Substitutions in a nanobody against an XRE-family regulator

The target was the XRE-family helix-turn-helix domain of a DNA-binding transcriptional regulator from Oceanospirillaceae.

Target sequence: MGMSISVSEKIRAIRDSEGMGRKAFADKLGISQRTLESIENKGTDPSSSILKAICKGYPAYTFWLTLDTVNPEIGQISPELKETASEYGKTGTDTE

Starting nanobody, numbered sequentially along the chain: EVQLVESGGGLVQAGGSLRLSCVASGITVRDATIAWYRQPPGNERDWVATIIEDLTFYADSVKGRFTVSRDNAKNTLYLQMNSLEPEDTATYYCWDVNNLIWGQGTLVTVSS

All structures and binding outcomes here are predictions from modelled interfaces, not measurements.

1. For the variant combining Thr56 to Ser and Phe57 to Arg, predicted binding deteriorated sharply. In the nanobody's CDR2, Thr56 had made no steady contact, whereas Phe57 had rested against the target's Pro72, Ile77, Leu81 and Ala85. The candidate could not be placed reliably on the target. Putting a charge into that hydrophobic patch was the likelier cause, although the two substitutions were not separated.

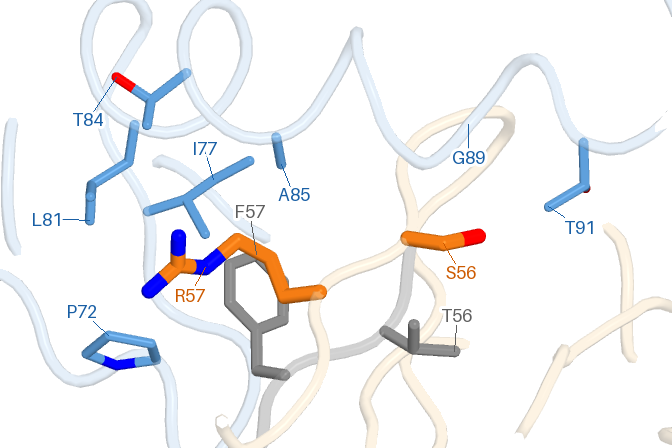
Phe57 to Arg and Thr56 to Ser beside target Pro72, Ile77, Leu81 and Ala85, with old side chains gray, new ones orange and target residues blue. The close-ups each come from a single predicted structure, whose polar contacts are dashed; some don't hold up in repeat predictions, and the text doesn't count them.

2. Phe57 to Pro, on its own, was predicted to be strongly affinity-reducing, and it left no dependable binding pose. Proline is nonpolar, but it probably could not reach across the patch that the phenyl ring had covered. It also restricts the backbone and may have distorted CDR2.

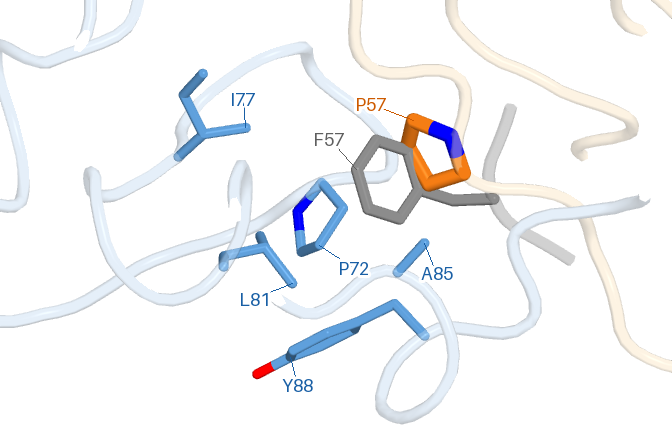
Phe57 to Pro beside target Pro72, Ile77, Leu81 and Ala85.

3. Against the parent sequence, Thr50 to Met likely lost on binding by a wide margin. This CDR2 threonine had lain against the target's loop residue Glu73 and hydrogen-bonded to its backbone. With methionine, no convincing complex emerged. The longer side chain has no hydroxyl, so it presumably gave up the bond and may also have crowded the loop.

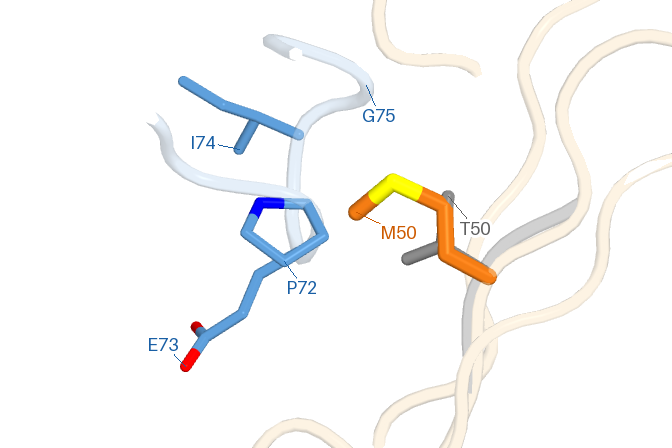
Thr50 to Met, laid onto the earlier design's pose, beside target Pro72, Glu73, Ile74 and Gly75.

4. Introduced into the parent sequence, Tyr58 to Leu roughly preserved predicted binding. The pose shifted, but neither side chain touched the target consistently at this CDR2 position, which suggested that the tyrosine ring contributed little to the interface. The substitution was not kept.

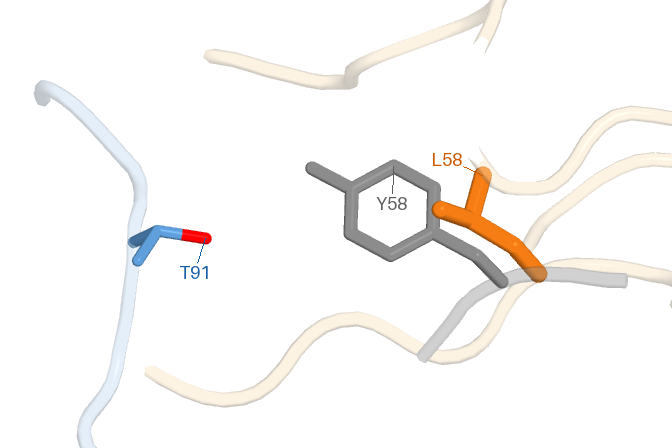
Tyr58 to Leu with target Thr91.

5. For the candidate with Thr33 to Asp and Thr50 to Arg, binding probably became much weaker, and its position on the target was uncertain. Thr33, in CDR1, had only grazed the target's Ile74 and Gly75. Arginine might seem a good partner for target Glu73, but Thr50 had bonded to that residue's backbone, an arrangement a long charged chain would struggle to reproduce. The aspartate's share in the loss was unknown.

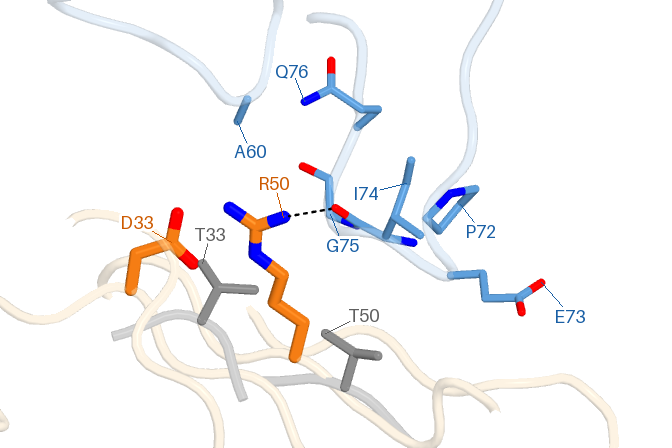
Thr50 to Arg and Thr33 to Asp beside the target loop from Pro72 to Gln76.

6. Thr50 to Ala with Trp95 to Phe was computed to reduce affinity severely, with no trustworthy pose remaining. Alanine removed the hydroxyl that had bonded to the target loop, while phenylalanine shrank the CDR3 ring that had leaned on target Ile74. Either could have loosened the hold on this loop.

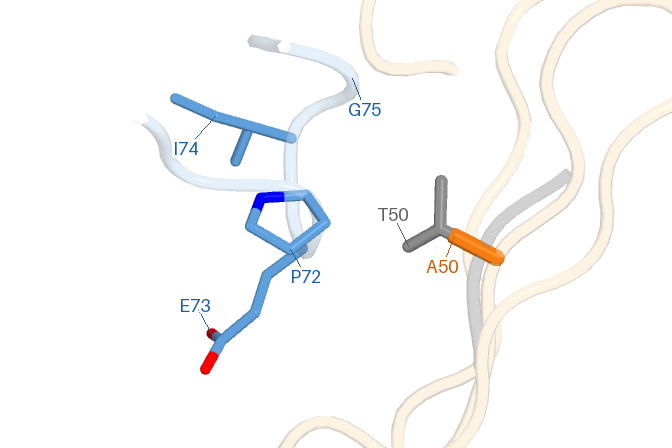
Thr50 to Ala, laid onto the earlier design's pose, beside target Pro72, Glu73, Ile74 and Gly75.

7. Compared with the parent sequence, Thr50 to Lys with Tyr58 to Ala was expected to lose heavily on binding. The model found no reliable way to dock the candidate. Since Tyr58 had no steady contact and had tolerated leucine, suspicion fell on the lysine, which replaced a short backbone-binding side chain with a long, flexible one. An effect of alanine on the nanobody's own structure could not be excluded.

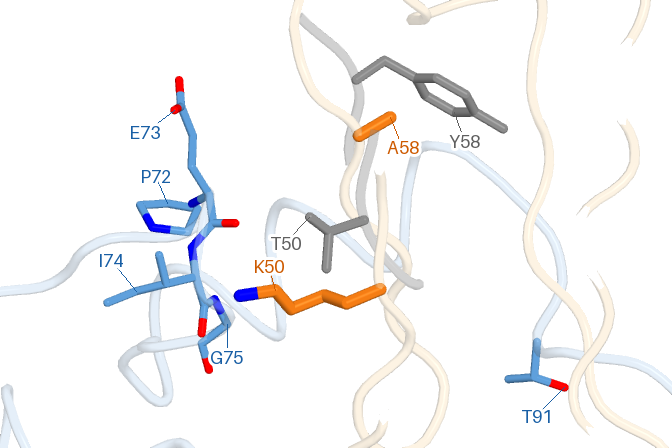
Thr50 to Lys and Tyr58 to Ala with target Pro72 to Gly75 and Thr91.

8. Built into the parent sequence, Phe57 to Tyr and Val97 to Tyr greatly loosened predicted binding and left the pose unresolved. The first added a hydroxyl at the hydrophobic patch around target Ile77 and Leu81. The second put a large ring where a compact CDR3 valine had met target Ile74. A buried polar group or simple crowding could each have been responsible.

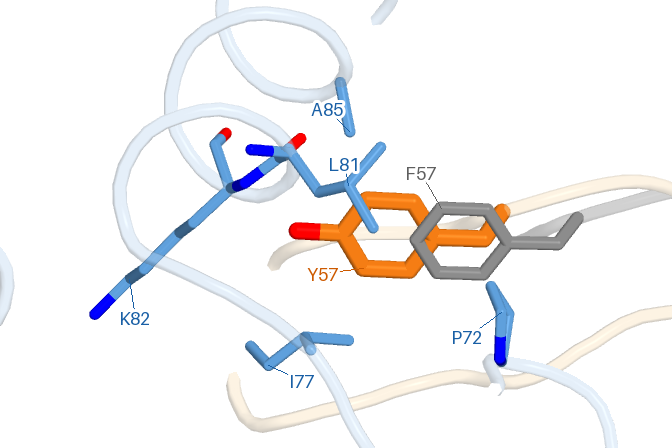
Phe57 to Tyr beside target Pro72, Ile77, Leu81, Lys82 and Ala85.

9. For the Leu55 to Ala variant, predicted binding improved greatly. In CDR2, leucine had lain against Lys82, Ala85 and Ser86 on a target helix, and alanine kept only the first two contacts. However, the pose shifted. Framework Tyr37 gained a hydrogen bond to the backbone of target Glu73, Thr50 moved its bond from that backbone to the backbone of target Pro72, and Ile52 came to rest on target Ile77. The smaller side chain seemed to let the whole nanobody settle into a better fit. This candidate became the parent sequence.

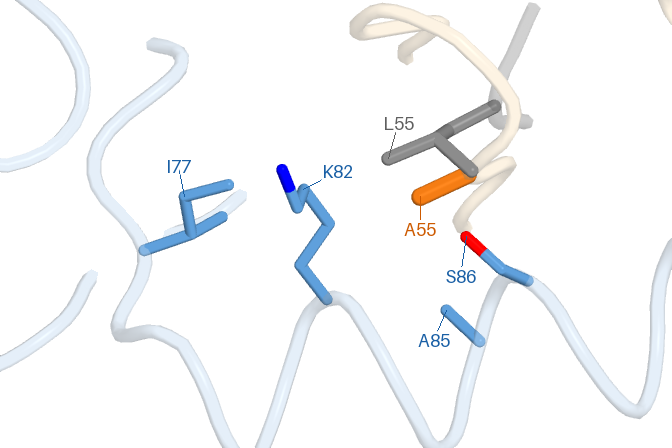
Leu55 to Ala beside target Ile77, Lys82, Ala85 and Ser86.

10. Thr50 to Trp with Thr56 to Phe was modelled as markedly affinity-reducing, and no credible pose was found. Thr50 had been bonding to the backbone of target Pro72, while Thr56 had just brushed target Ala85 and Gly89. The bulky indole probably could not take the hydroxyl's place so close to the loop, although the phenylalanine may have contributed.

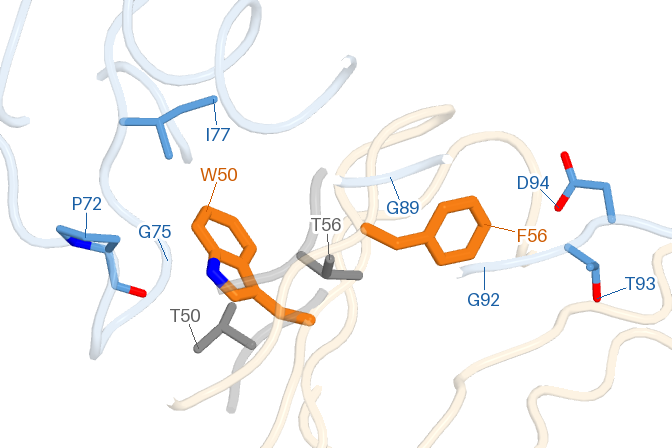
Thr56 to Phe and Thr50 to Trp with target Pro72, Gly75, Ile77 and Gly89.

11. Against the parent sequence, Asp54 to Gln with Ala55 to Leu likely bound far less well. Glutamine lost the faint contacts that Asp54 had made with target Ala85 and Ser86, and leucine touched Lys82 and Ala85 as alanine had. The pose shifted, Tyr37 lost its hydrogen bond, Ile52 left target Ile77, and Thr50 regained its bond to the Glu73 backbone. This largely undid the rearrangement seen with alanine, supporting a need for a small residue at 55, though glutamine's effect was not isolated.

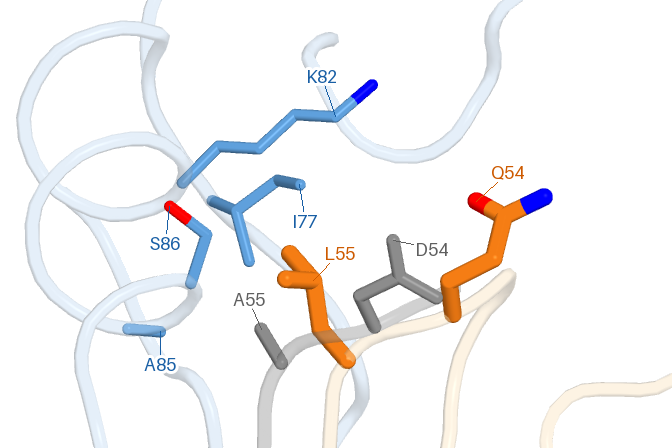
Ala55 to Leu and Asp54 to Gln beside target Lys82, Ala85 and Ser86.

12. Engineered into the parent sequence, Ile52 to Tyr and Glu53 to Gln tightened predicted binding. Ile52 had touched the target's Ala60, Gly75 and Ile77. Tyrosine kept Ala60 and Ile77, reached Lys82 and hydrogen-bonded to Glu18. Its CDR2 neighbour Glu53 had formed a salt bridge with target Lys82, but at the price of sitting near the like-charged Glu18. Glutamine, whose neutral amide can both donate and accept, hydrogen-bonded to both. As the pose adjusted, Thr33 also settled against target Gly75. The pair plausibly turned a repulsion into a polar network, and both substitutions were carried forward in the new parent sequence.

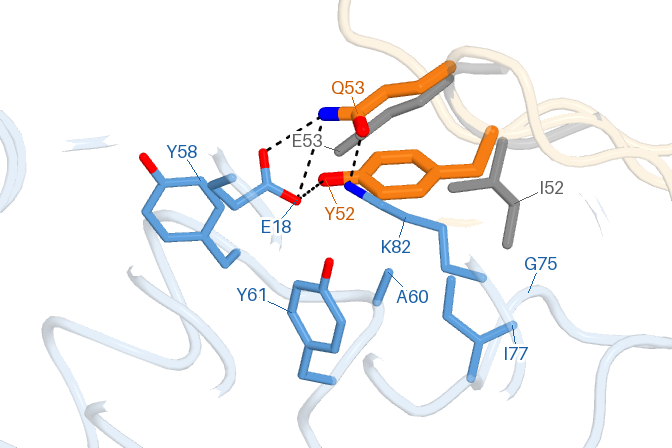
Ile52 to Tyr and Glu53 to Gln among target Glu18, Ala60, Gly75, Ile77 and Lys82.

13. For the Thr56 to Val variant, binding probably stayed about the same. Threonine had only skimmed target Ala85, whereas valine touched Tyr88 and made a main-chain hydrogen bond with Ser86. The nanobody's Ile51 also met target Tyr88, and Asp54 and Val68 formed main-chain bonds with target Tyr88 and Gly89, respectively, while Ala55 lost Ala85. These additions near the target's C-terminus brought no clear predicted gain, for reasons the contacts did not reveal. Thr56 was retained.

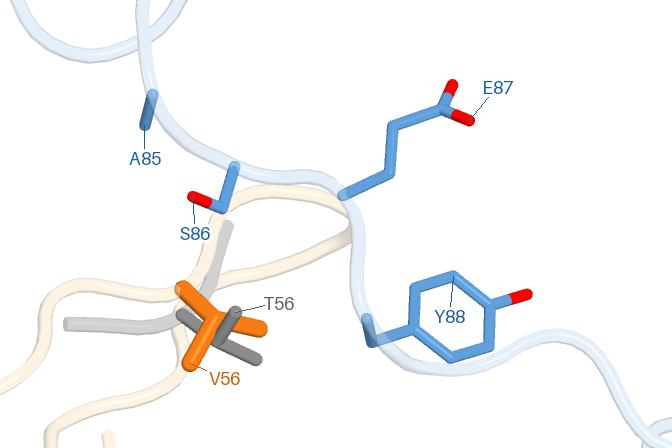
Thr56 to Val beside target Ala85, Ser86, Glu87 and Tyr88.

14. Tyr52 to Leu with Thr56 to Ala was predicted to lower affinity substantially. Leucine contacted target Gly75 and Ile77 but gave up the Glu18 hydrogen bond and the contacts with Ala60 and Lys82. Alanine, like threonine before it, touched the target only lightly. In the shifted pose, Ile51 gained target Tyr88 and Thr33 lost Gly75. Losing the tyrosine's reach and hydroxyl was the more plausible explanation.

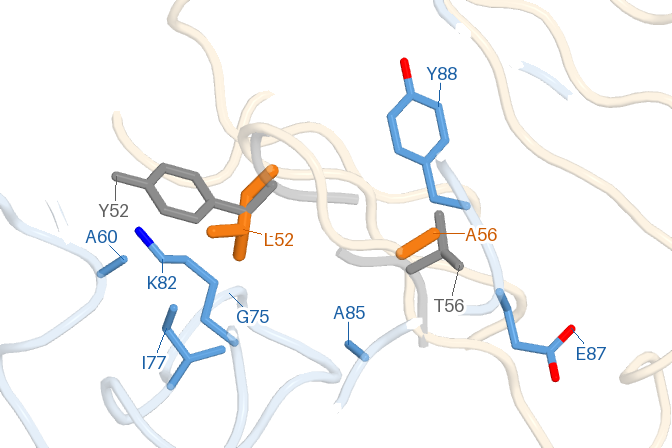
Tyr52 to Leu and Thr56 to Ala with target Ala60, Gly75, Ile77, Lys82 and Ala85.

15. Set against the parent sequence, Tyr52 to Leu with Phe57 to Tyr likely lost badly on binding. Leucine again reached only target Gly75 and Ile77, while Tyr57 kept the phenylalanine's hydrophobic partners. The pose moved, drawing Thr33 off target Gly75 and Ala55 off Lys82 and Ala85, and bringing Ser69 onto target Thr93. The recurring loss pointed toward Leu52, but Tyr57 had also appeared in a much weaker prediction, so neither could be cleared.

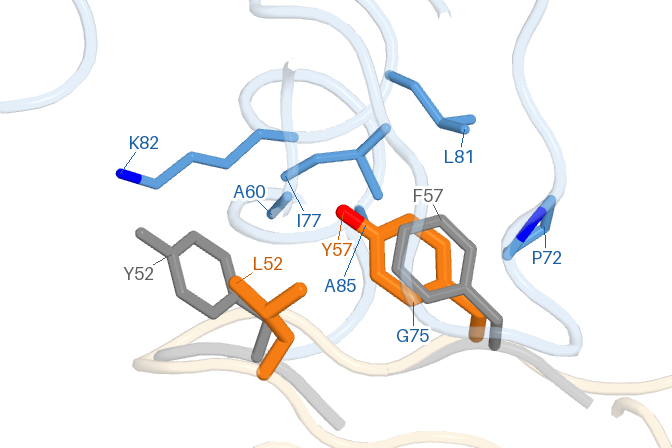
Phe57 to Tyr and Tyr52 to Leu with target Ala60, Pro72, Ile77, Leu81 and Lys82.

16. Added to the parent sequence, Arg30 to Pro and Phe57 to Met left predicted binding essentially intact. Position 30, in CDR1, made no steady contact with either side chain. Methionine held on to target Pro72, Ile77 and Leu81 but not Ala85, and Gln53 gained packing against target Lys82. A sizeable, flexible nonpolar chain thus appeared able to stand in for the aromatic ring. Neither substitution was adopted.

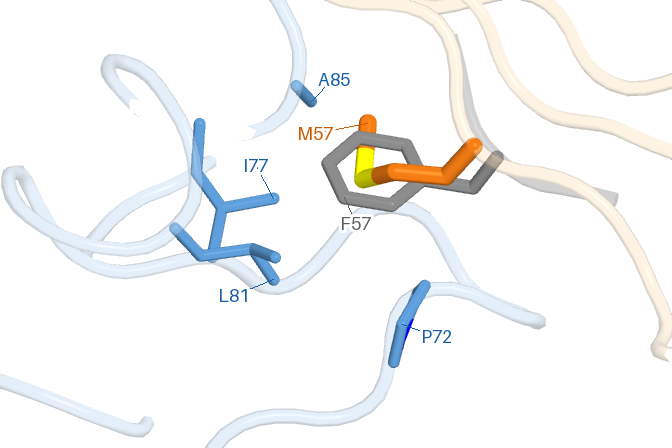
Phe57 to Met beside target Pro72, Ile77, Leu81 and Ala85.

17. For the Arg30 to Lys variant, predicted binding was virtually unchanged. The substitution kept the positive charge, and neither residue engaged the target consistently, so the interface had little to gain or lose. The parent sequence stood.

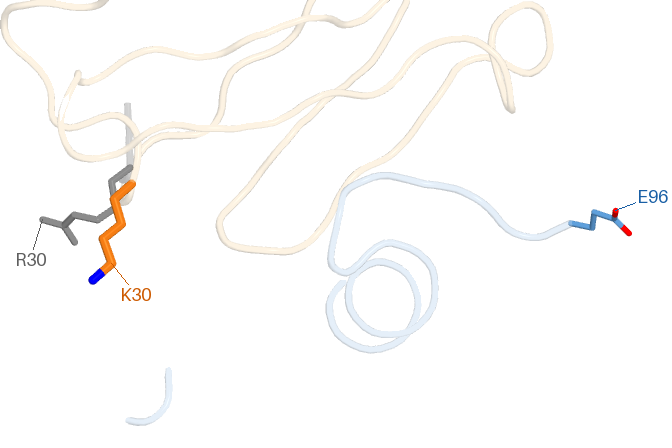
Arg30 to Lys with target Glu96.

The best design overall was candidate 12, carrying Ile52 to Tyr, Glu53 to Gln and Leu55 to Ala. Its interface was modelled with confidence, and it was predicted to bind far better than the starting nanobody.

Final sequence: EVQLVESGGGLVQAGGSLRLSCVASGITVRDATIAWYRQPPGNERDWVATIYQDATFYADSVKGRFTVSRDNAKNTLYLQMNSLEPEDTATYYCWDVNNLIWGQGTLVTVSS

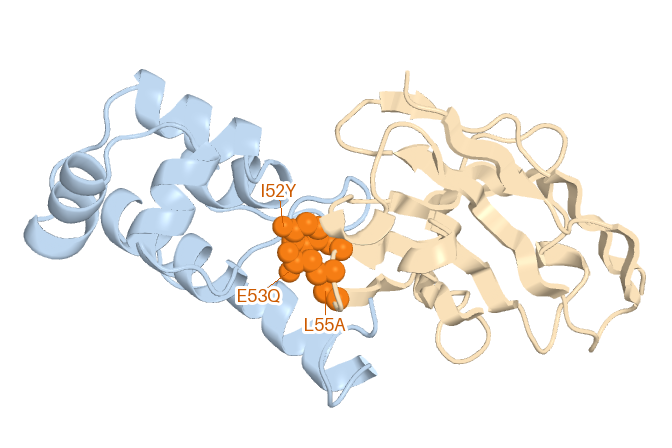
The final complex, with the target pale blue, the nanobody pale orange and the side chains that differ from the start as orange spheres.

The predictions favored an interface centred on CDR2. At nanobody position 57 they favored a large nonpolar side chain, phenylalanine or perhaps methionine, over the target's Pro72, Ile77 and Leu81. At 55 they favored a small one against the helix bearing Lys82 and Ala85. Tyrosine at 52 and neutral glutamine at 53 together suited the oppositely charged Glu18 and Lys82. The target's Pro72 to Gly75 loop was held by backbone hydrogen bonds from Thr50 and Tyr37 and by packing from Thr33, Trp47, Trp95 and Val97, with Asn98 resting on target Pro59 nearby.

The main things to avoid were replacing Thr50, since every candidate that did so lost a reliable pose, and putting proline at 57 or leucine at 55. Arginine or tyrosine at 57 and leucine at 52 also looked unfavorable, though each was seen only alongside another substitution. Changes at 30, 56 and 58 offered no clear predicted benefit, even when they added contacts.